The target is pyridoxal phosphate homeostasis protein from Eumetazoa.

Target sequence: MWKAGSMSAELGIGFALRAVNERVQQAVARRPRELPAIQPRLVAVSKTKPADMVIEAYNHGQRIFGENYVRVLFQTALILSSCPEIKWHFIGHLQKQNVNKLMAVPNLFMLETVDSMKLADKVNSSWQKKGSPERLKVMVQVNTSGEESKHGLLPSETVAMVEHVKAKCPSLEFVGLMTIGSFGHDLSQGPNPDFQVLVSLREELCQKLHIPVDQVELSMGMSVDFQHAIEVGSTNVRIGSTIFGERDYSKKAALDKPTAELKAPVEMAQAH

Starting nanobody, numbered sequentially along the chain: EVQLVESGGGLVQAGGSLRLSCVASGINVEDNILAWYRQPPGNERDWVATIWEDLTGYADSVKGRFTVSRDNAKNTLYLQMNSLEPEDTATYYCWDGDNMIWGQGTLVTVSS

All structures and effects described here come from computation, and none from experiment.

The first variant, I33V+T50I, alters the binder's I33 in CDR1, which lies against target F74, K101 and A104, and T50 in CDR2, which touches target F74 and L78. The predicted effect on binding is favorable, and the variant becomes the incumbent. V33 gives up A104, while I50 keeps both partners and adds P106. Binder W47 now reaches L78 and S81, and binder D54 forms a salt bridge with R71. Isoleucine plausibly suits this nonpolar patch better than threonine, although the two mutations share the credit.

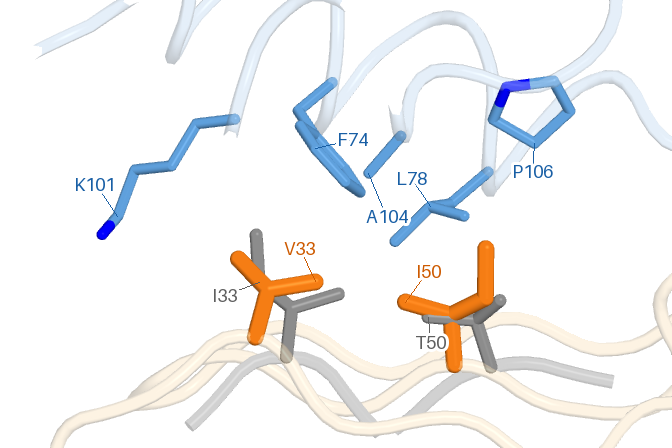
I33V+T50I beside target F74, L78, K101, A104 and P106, with old side chains in gray, new ones in orange and target residues in blue. Each close-up shows one of several predicted models, with close polar atoms joined by dashes; a bond that most other predictions lack is treated as absent in the text.

G57L+D98S replaces G57 in CDR2, which grazes target L78, and D98 in CDR3, which makes a backbone hydrogen bond to target N100 and a salt bridge with K101. Under these mutations, predicted affinity falls steeply. S98 keeps only the hydrogen bond. L57 gains target F74, A77, L78 and P106, but binder W47 loses L78 and S81, and I50 loses F74. The leucine may displace its neighbors, and the missing charge pair may add to the cost.

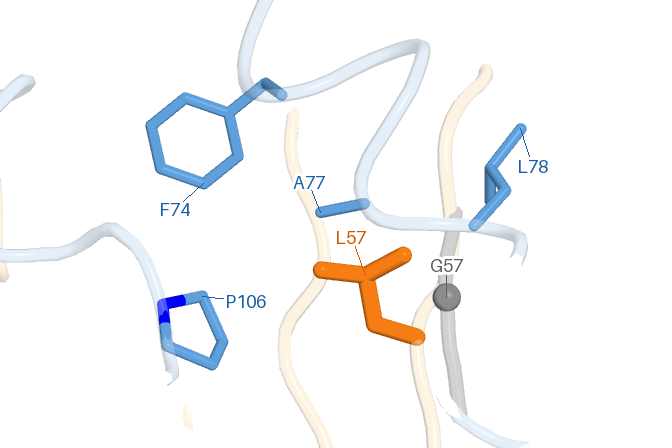
G57L with target F74, A77, L78 and P106.

L34M changes a CDR1 residue that has no stable contact with the target. The result is likely a better binder than the incumbent, and takes its place. M34 makes no stable contact either, so the interface offers no explanation for the gain.

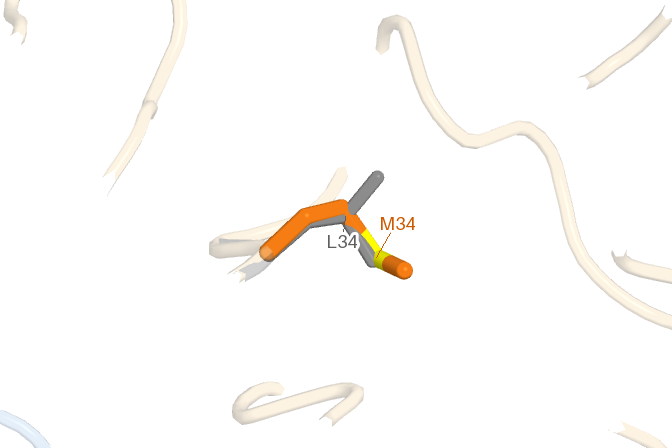
L34M, with no target residue near enough to draw.

Y58R+G97K alters Y58 in CDR2, which has a backbone hydrogen bond to target S81, and G97 in CDR3, which lightly touches target N100. Predicted affinity for this variant drops sharply. No reliable pose emerges, so its contacts cannot be read. One possibility is that a long, positive side chain at 97 fits poorly near the target's helix bearing N100 and K101.

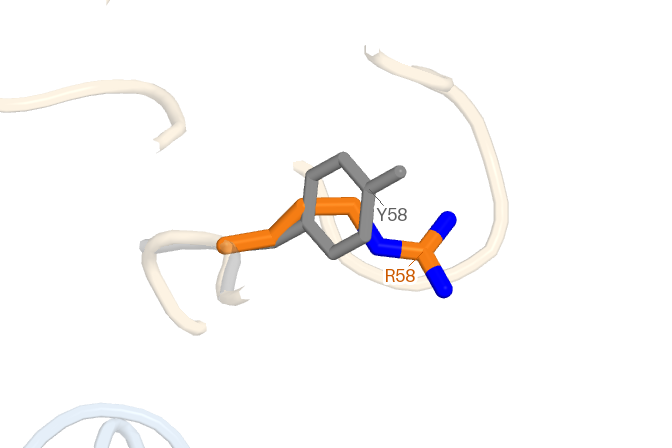
Y58R laid onto the earlier design's pose, with no target residue near enough to draw.

T56S+Y58S shortens two CDR2 residues: T56, in marginal contact with target L78, and Y58, bonded to target S81. For this binder, the pair is predicted to help binding, and both mutations are carried forward. The serines reproduce the old contacts. The backbone bond evidently needs no aromatic ring, but why the variant improves is unclear.

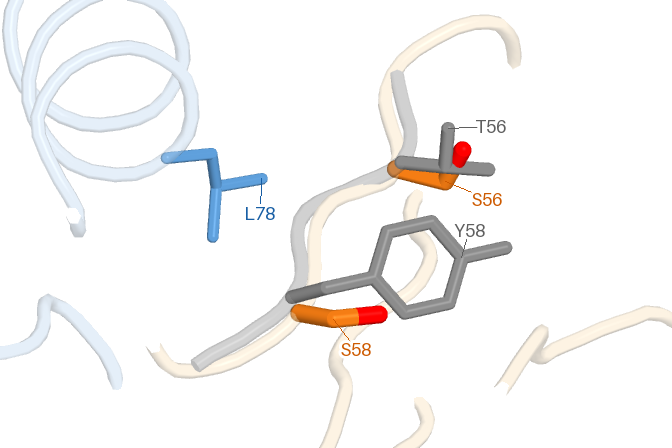
T56S+Y58S with target L78.

E53K+W95F reverses the charge of E53 in CDR2, which pairs with target R71, and shrinks W95 in CDR3, which rests on target A104 and K130. The computed effect is roughly neutral, and the incumbent stays. K53 puts a positive charge near R71, and F95 only brushes A104. Both changes look costly, so the original contacts may contribute little, perhaps because binder D54 also pairs with R71.

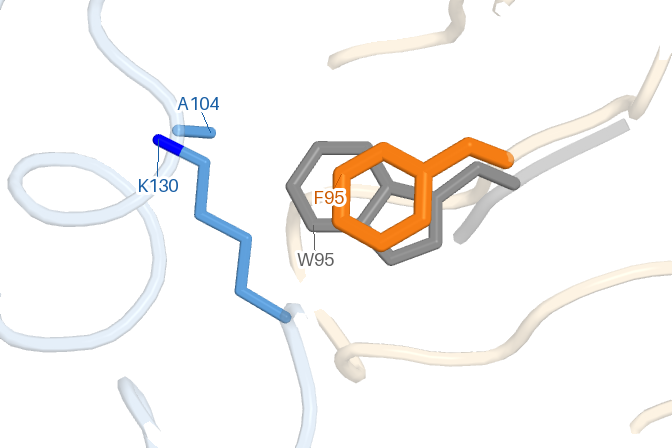
W95F with target A104 and K130.

D54Y tests that second CDR2 salt bridge to target R71. Under this mutation, modelled affinity goes down. Y54 makes only slight contact with target Q75, while binder L55 loses R71 and W47 loses L78. An uncharged ring cannot replace the ion pair, which suggests that D54 is the more important of the two acids.

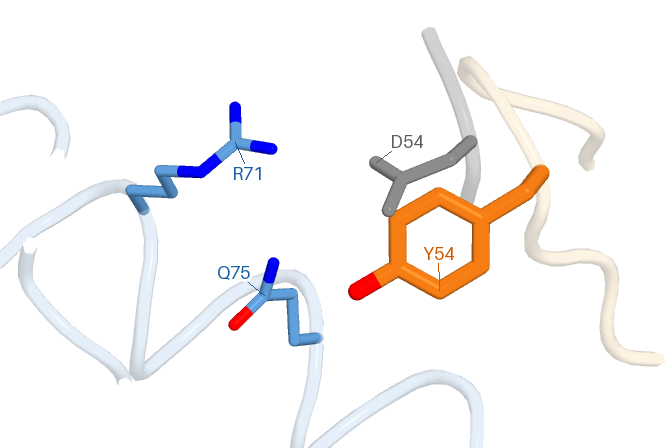
D54Y with target R71 and Q75.

I50E puts an acid in place of the CDR2 isoleucine that contacts target F74, L78 and P106. This is likely a much poorer binder than the incumbent. E50 still touches F74 and L78 but misses P106, and binder K63 loses its hydrogen bond to S81. The probable cause is the cost of removing a carboxylate from water and holding it against nonpolar side chains.

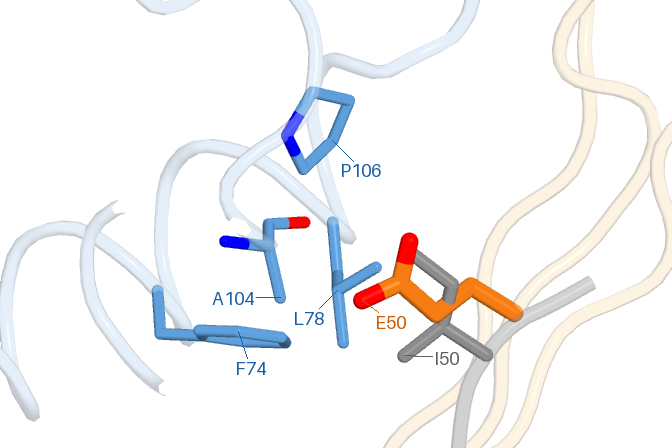
I50E with target F74, L78, A104 and P106.

I50T+S58Y restores two starting residues, replacing I50 on the same nonpolar patch and S58 at the bond to target S81. Predicted affinity for the variant declines. Y58 keeps the backbone bond, but T50 falls short of P106, and the contacts of binder W47 with L78 and D54 with R71 disappear. This is consistent with isoleucine supporting the surrounding interface, though tyrosine may also contribute to the decline.

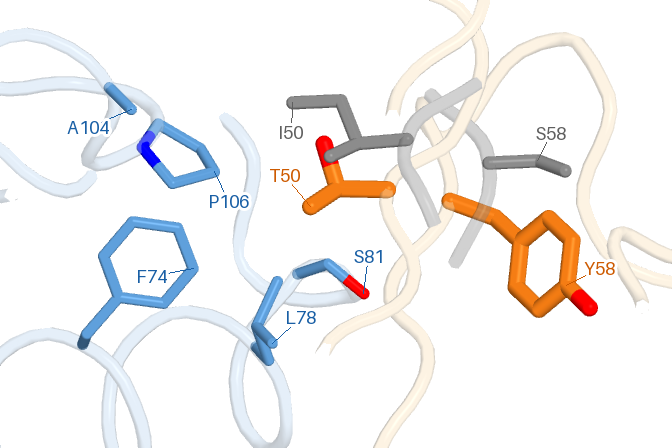
I50T+S58Y with target F74, L78, S81, A104 and P106.

V33I+G57S enlarges V33 in CDR1, which touches target F74 and K101, and G57 in CDR2, at the edge of target L78. For this binder, the combination is expected to hinder binding. I33 regains A104 and S57 settles against L78, yet binder W52 loses K101, and W47 again loses L78 and S81. Both replacements of G57 coincide with this loss at W47, hinting that a side chain there crowds it.

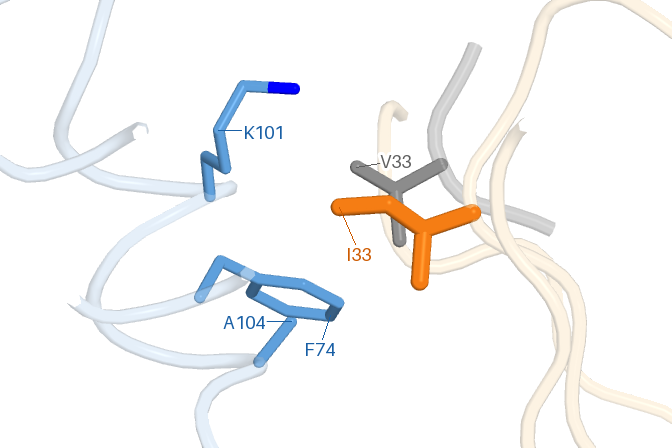
V33I with target F74, K101 and A104.

W52D+N99H replaces W52 in CDR2, which spans target R71, F74 and K101, and N99 in CDR3, which scarcely meets target N100. The predicted effect is strongly unfavorable. D52 keeps F74 and forms a salt bridge with K101 but loses R71, while H99 has no lasting contact. The new ion pair probably cannot replace a broad ring that covers a phenylalanine and two long basic side chains.

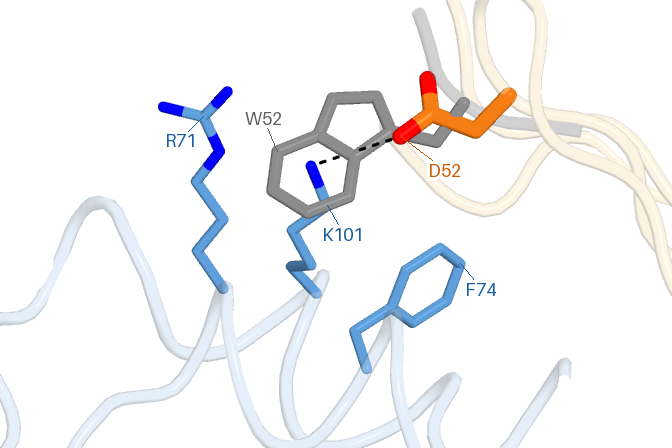
W52D with target R71, F74 and K101.

S56I+M100F changes S56 in CDR2, just within reach of target L78, and M100 in CDR3, which lies along target N100, M103, S126, K129 and K130. Under this pair, predicted affinity goes far down. The binder shifts its pose: I56 has no steady partner, and F100 gains A104 but loses N100 and S126. Binder W47 and I50 both leave P106. A rigid ring may fit poorly where flexible methionine lay, although the effect of S56I cannot be separated.

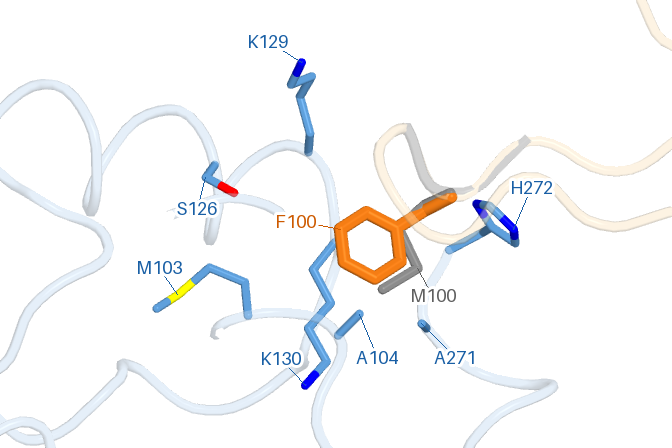
M100F with target M103, A104, S126, K129 and K130, the old binder laid onto the new pose.

W52E+D98H replaces the CDR2 tryptophan on target R71, F74 and K101, together with the CDR3 aspartate bonded to target N100 and K101. The variant is likely a far weaker binder than the incumbent. E52 touches F74 and pairs with K101, H98 retains only the backbone bond, and binder D54 loses its bridge to R71. Supplying the acid from position 52 apparently does not compensate for losing both the ring and the original ion pair.

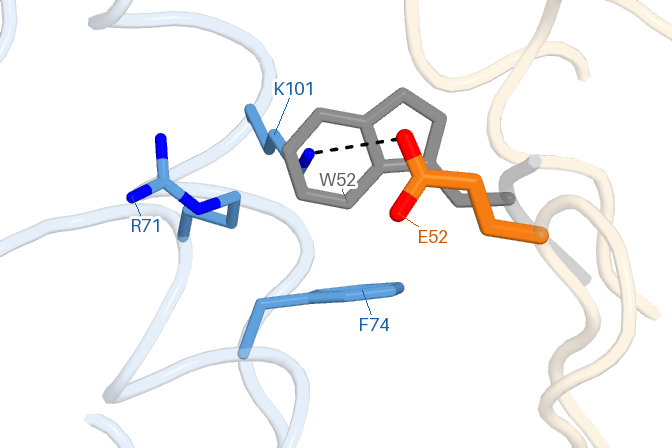
W52E with target R71, F74 and K101.

S58T+G97L alters S58 in CDR2, bonded to target S81, and G97 in CDR3, beside target N100. Predicted affinity for this variant falls heavily, and no dependable pose is found. Both variants with a large residue at 97 end this way, whether that residue is charged or nonpolar. Lack of room is a reasonable inference, though both also change position 58.

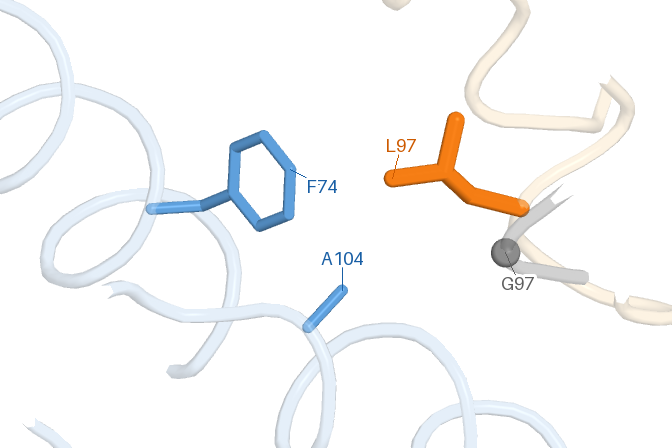
G97L with target F74 and A104.

I50V+G97A takes one carbon from I50, on target F74, L78 and P106, and adds one to G97, near target N100. For this binder, the pair is predicted to weaken binding. V50 loses P106, A97 grazes N100 and A104, and binder W47 loses S81. Valine may be too short despite being nonpolar, and even a methyl group at 97 may carry a cost.

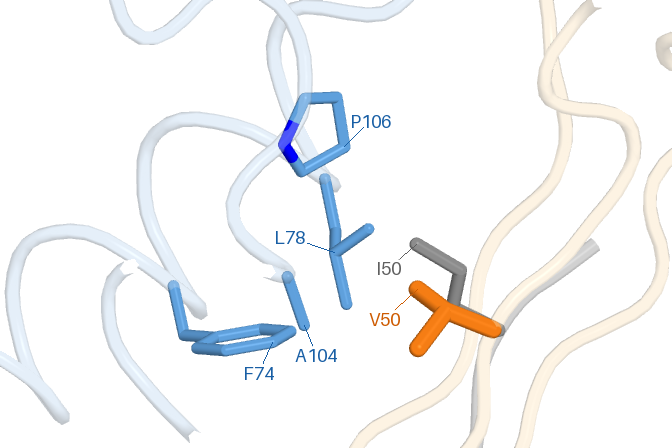
I50V with target F74, L78, A104 and P106.

W95F+N99Y changes two CDR3 residues: W95, on target A104 and K130, and N99, at the fringe of target N100. The computed effect is about neutral, and the incumbent is retained. F95 only skims A104, and Y99 remains peripheral. This second neutral result with F95 suggests that the full tryptophan ring is dispensable.

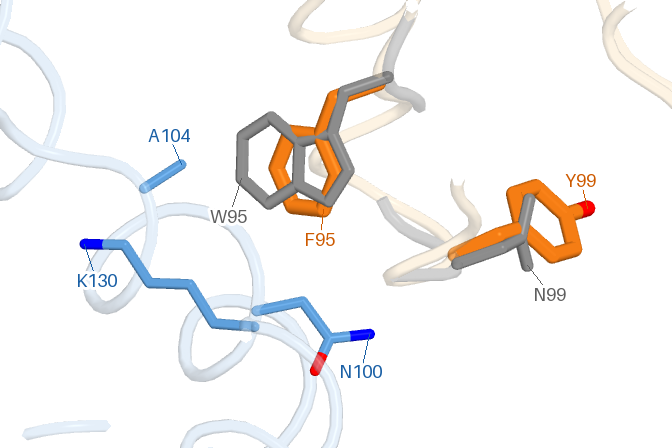
W95F+N99Y with target N100, A104 and K130.

S58L places a nonpolar side chain at the CDR2 position bonded to target S81. Under this mutation, predicted affinity holds roughly steady, and serine stays. L58 preserves the backbone bond, as tyrosine does, which probably explains the tolerance.

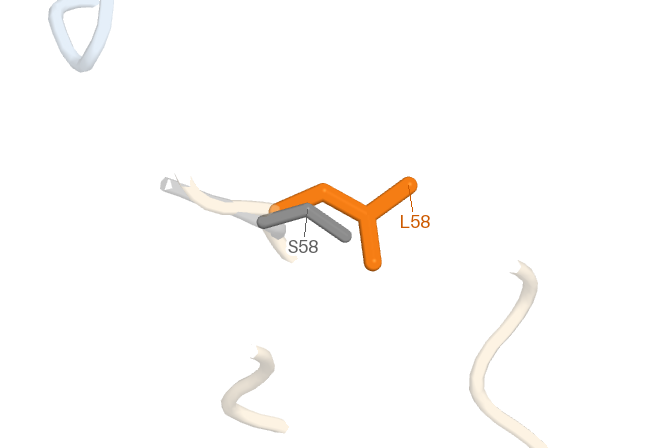
S58L, with no target residue near enough to draw.

The best design overall carries I33V+L34M+T50I+T56S+Y58S. It is predicted to bind far better than the starting nanobody, and its interface is modelled with confidence.

Final sequence: EVQLVESGGGLVQAGGSLRLSCVASGINVEDNVMAWYRQPPGNERDWVAIIWEDLSGSADSVKGRFTVSRDNAKNTLYLQMNSLEPEDTATYYCWDGDNMIWGQGTLVTVSS

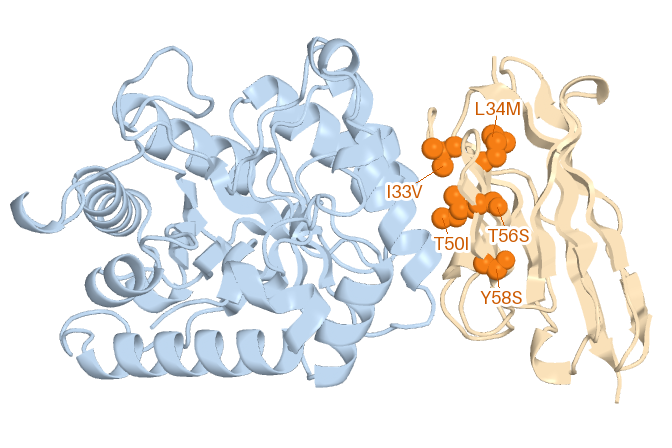
The final complex, with the target in pale blue, the binder in pale orange and side chains that differ from the start as orange spheres.

The predictions favor a binder that covers the target's nonpolar F74, L78 and P106 with closely fitted side chains. Isoleucine at 50 is the only residue tried there that reaches all three, and it is flanked by W47, V33 and the broad ring of W52. Around this core, the favored design offers acids to the target's basic residues, D54 to R71 and D98 to K101, and lays flexible M100 along M103, S126, K129 and K130. Binder positions 53, 58 and 95 appear more permissive. The models argue against acids at 50 or 52, shorter residues at 50, and removal of the D54 charge. Less certainly, since these mutations came in pairs, they favor keeping glycine at 57 and 97 and avoiding a rigid ring at 100.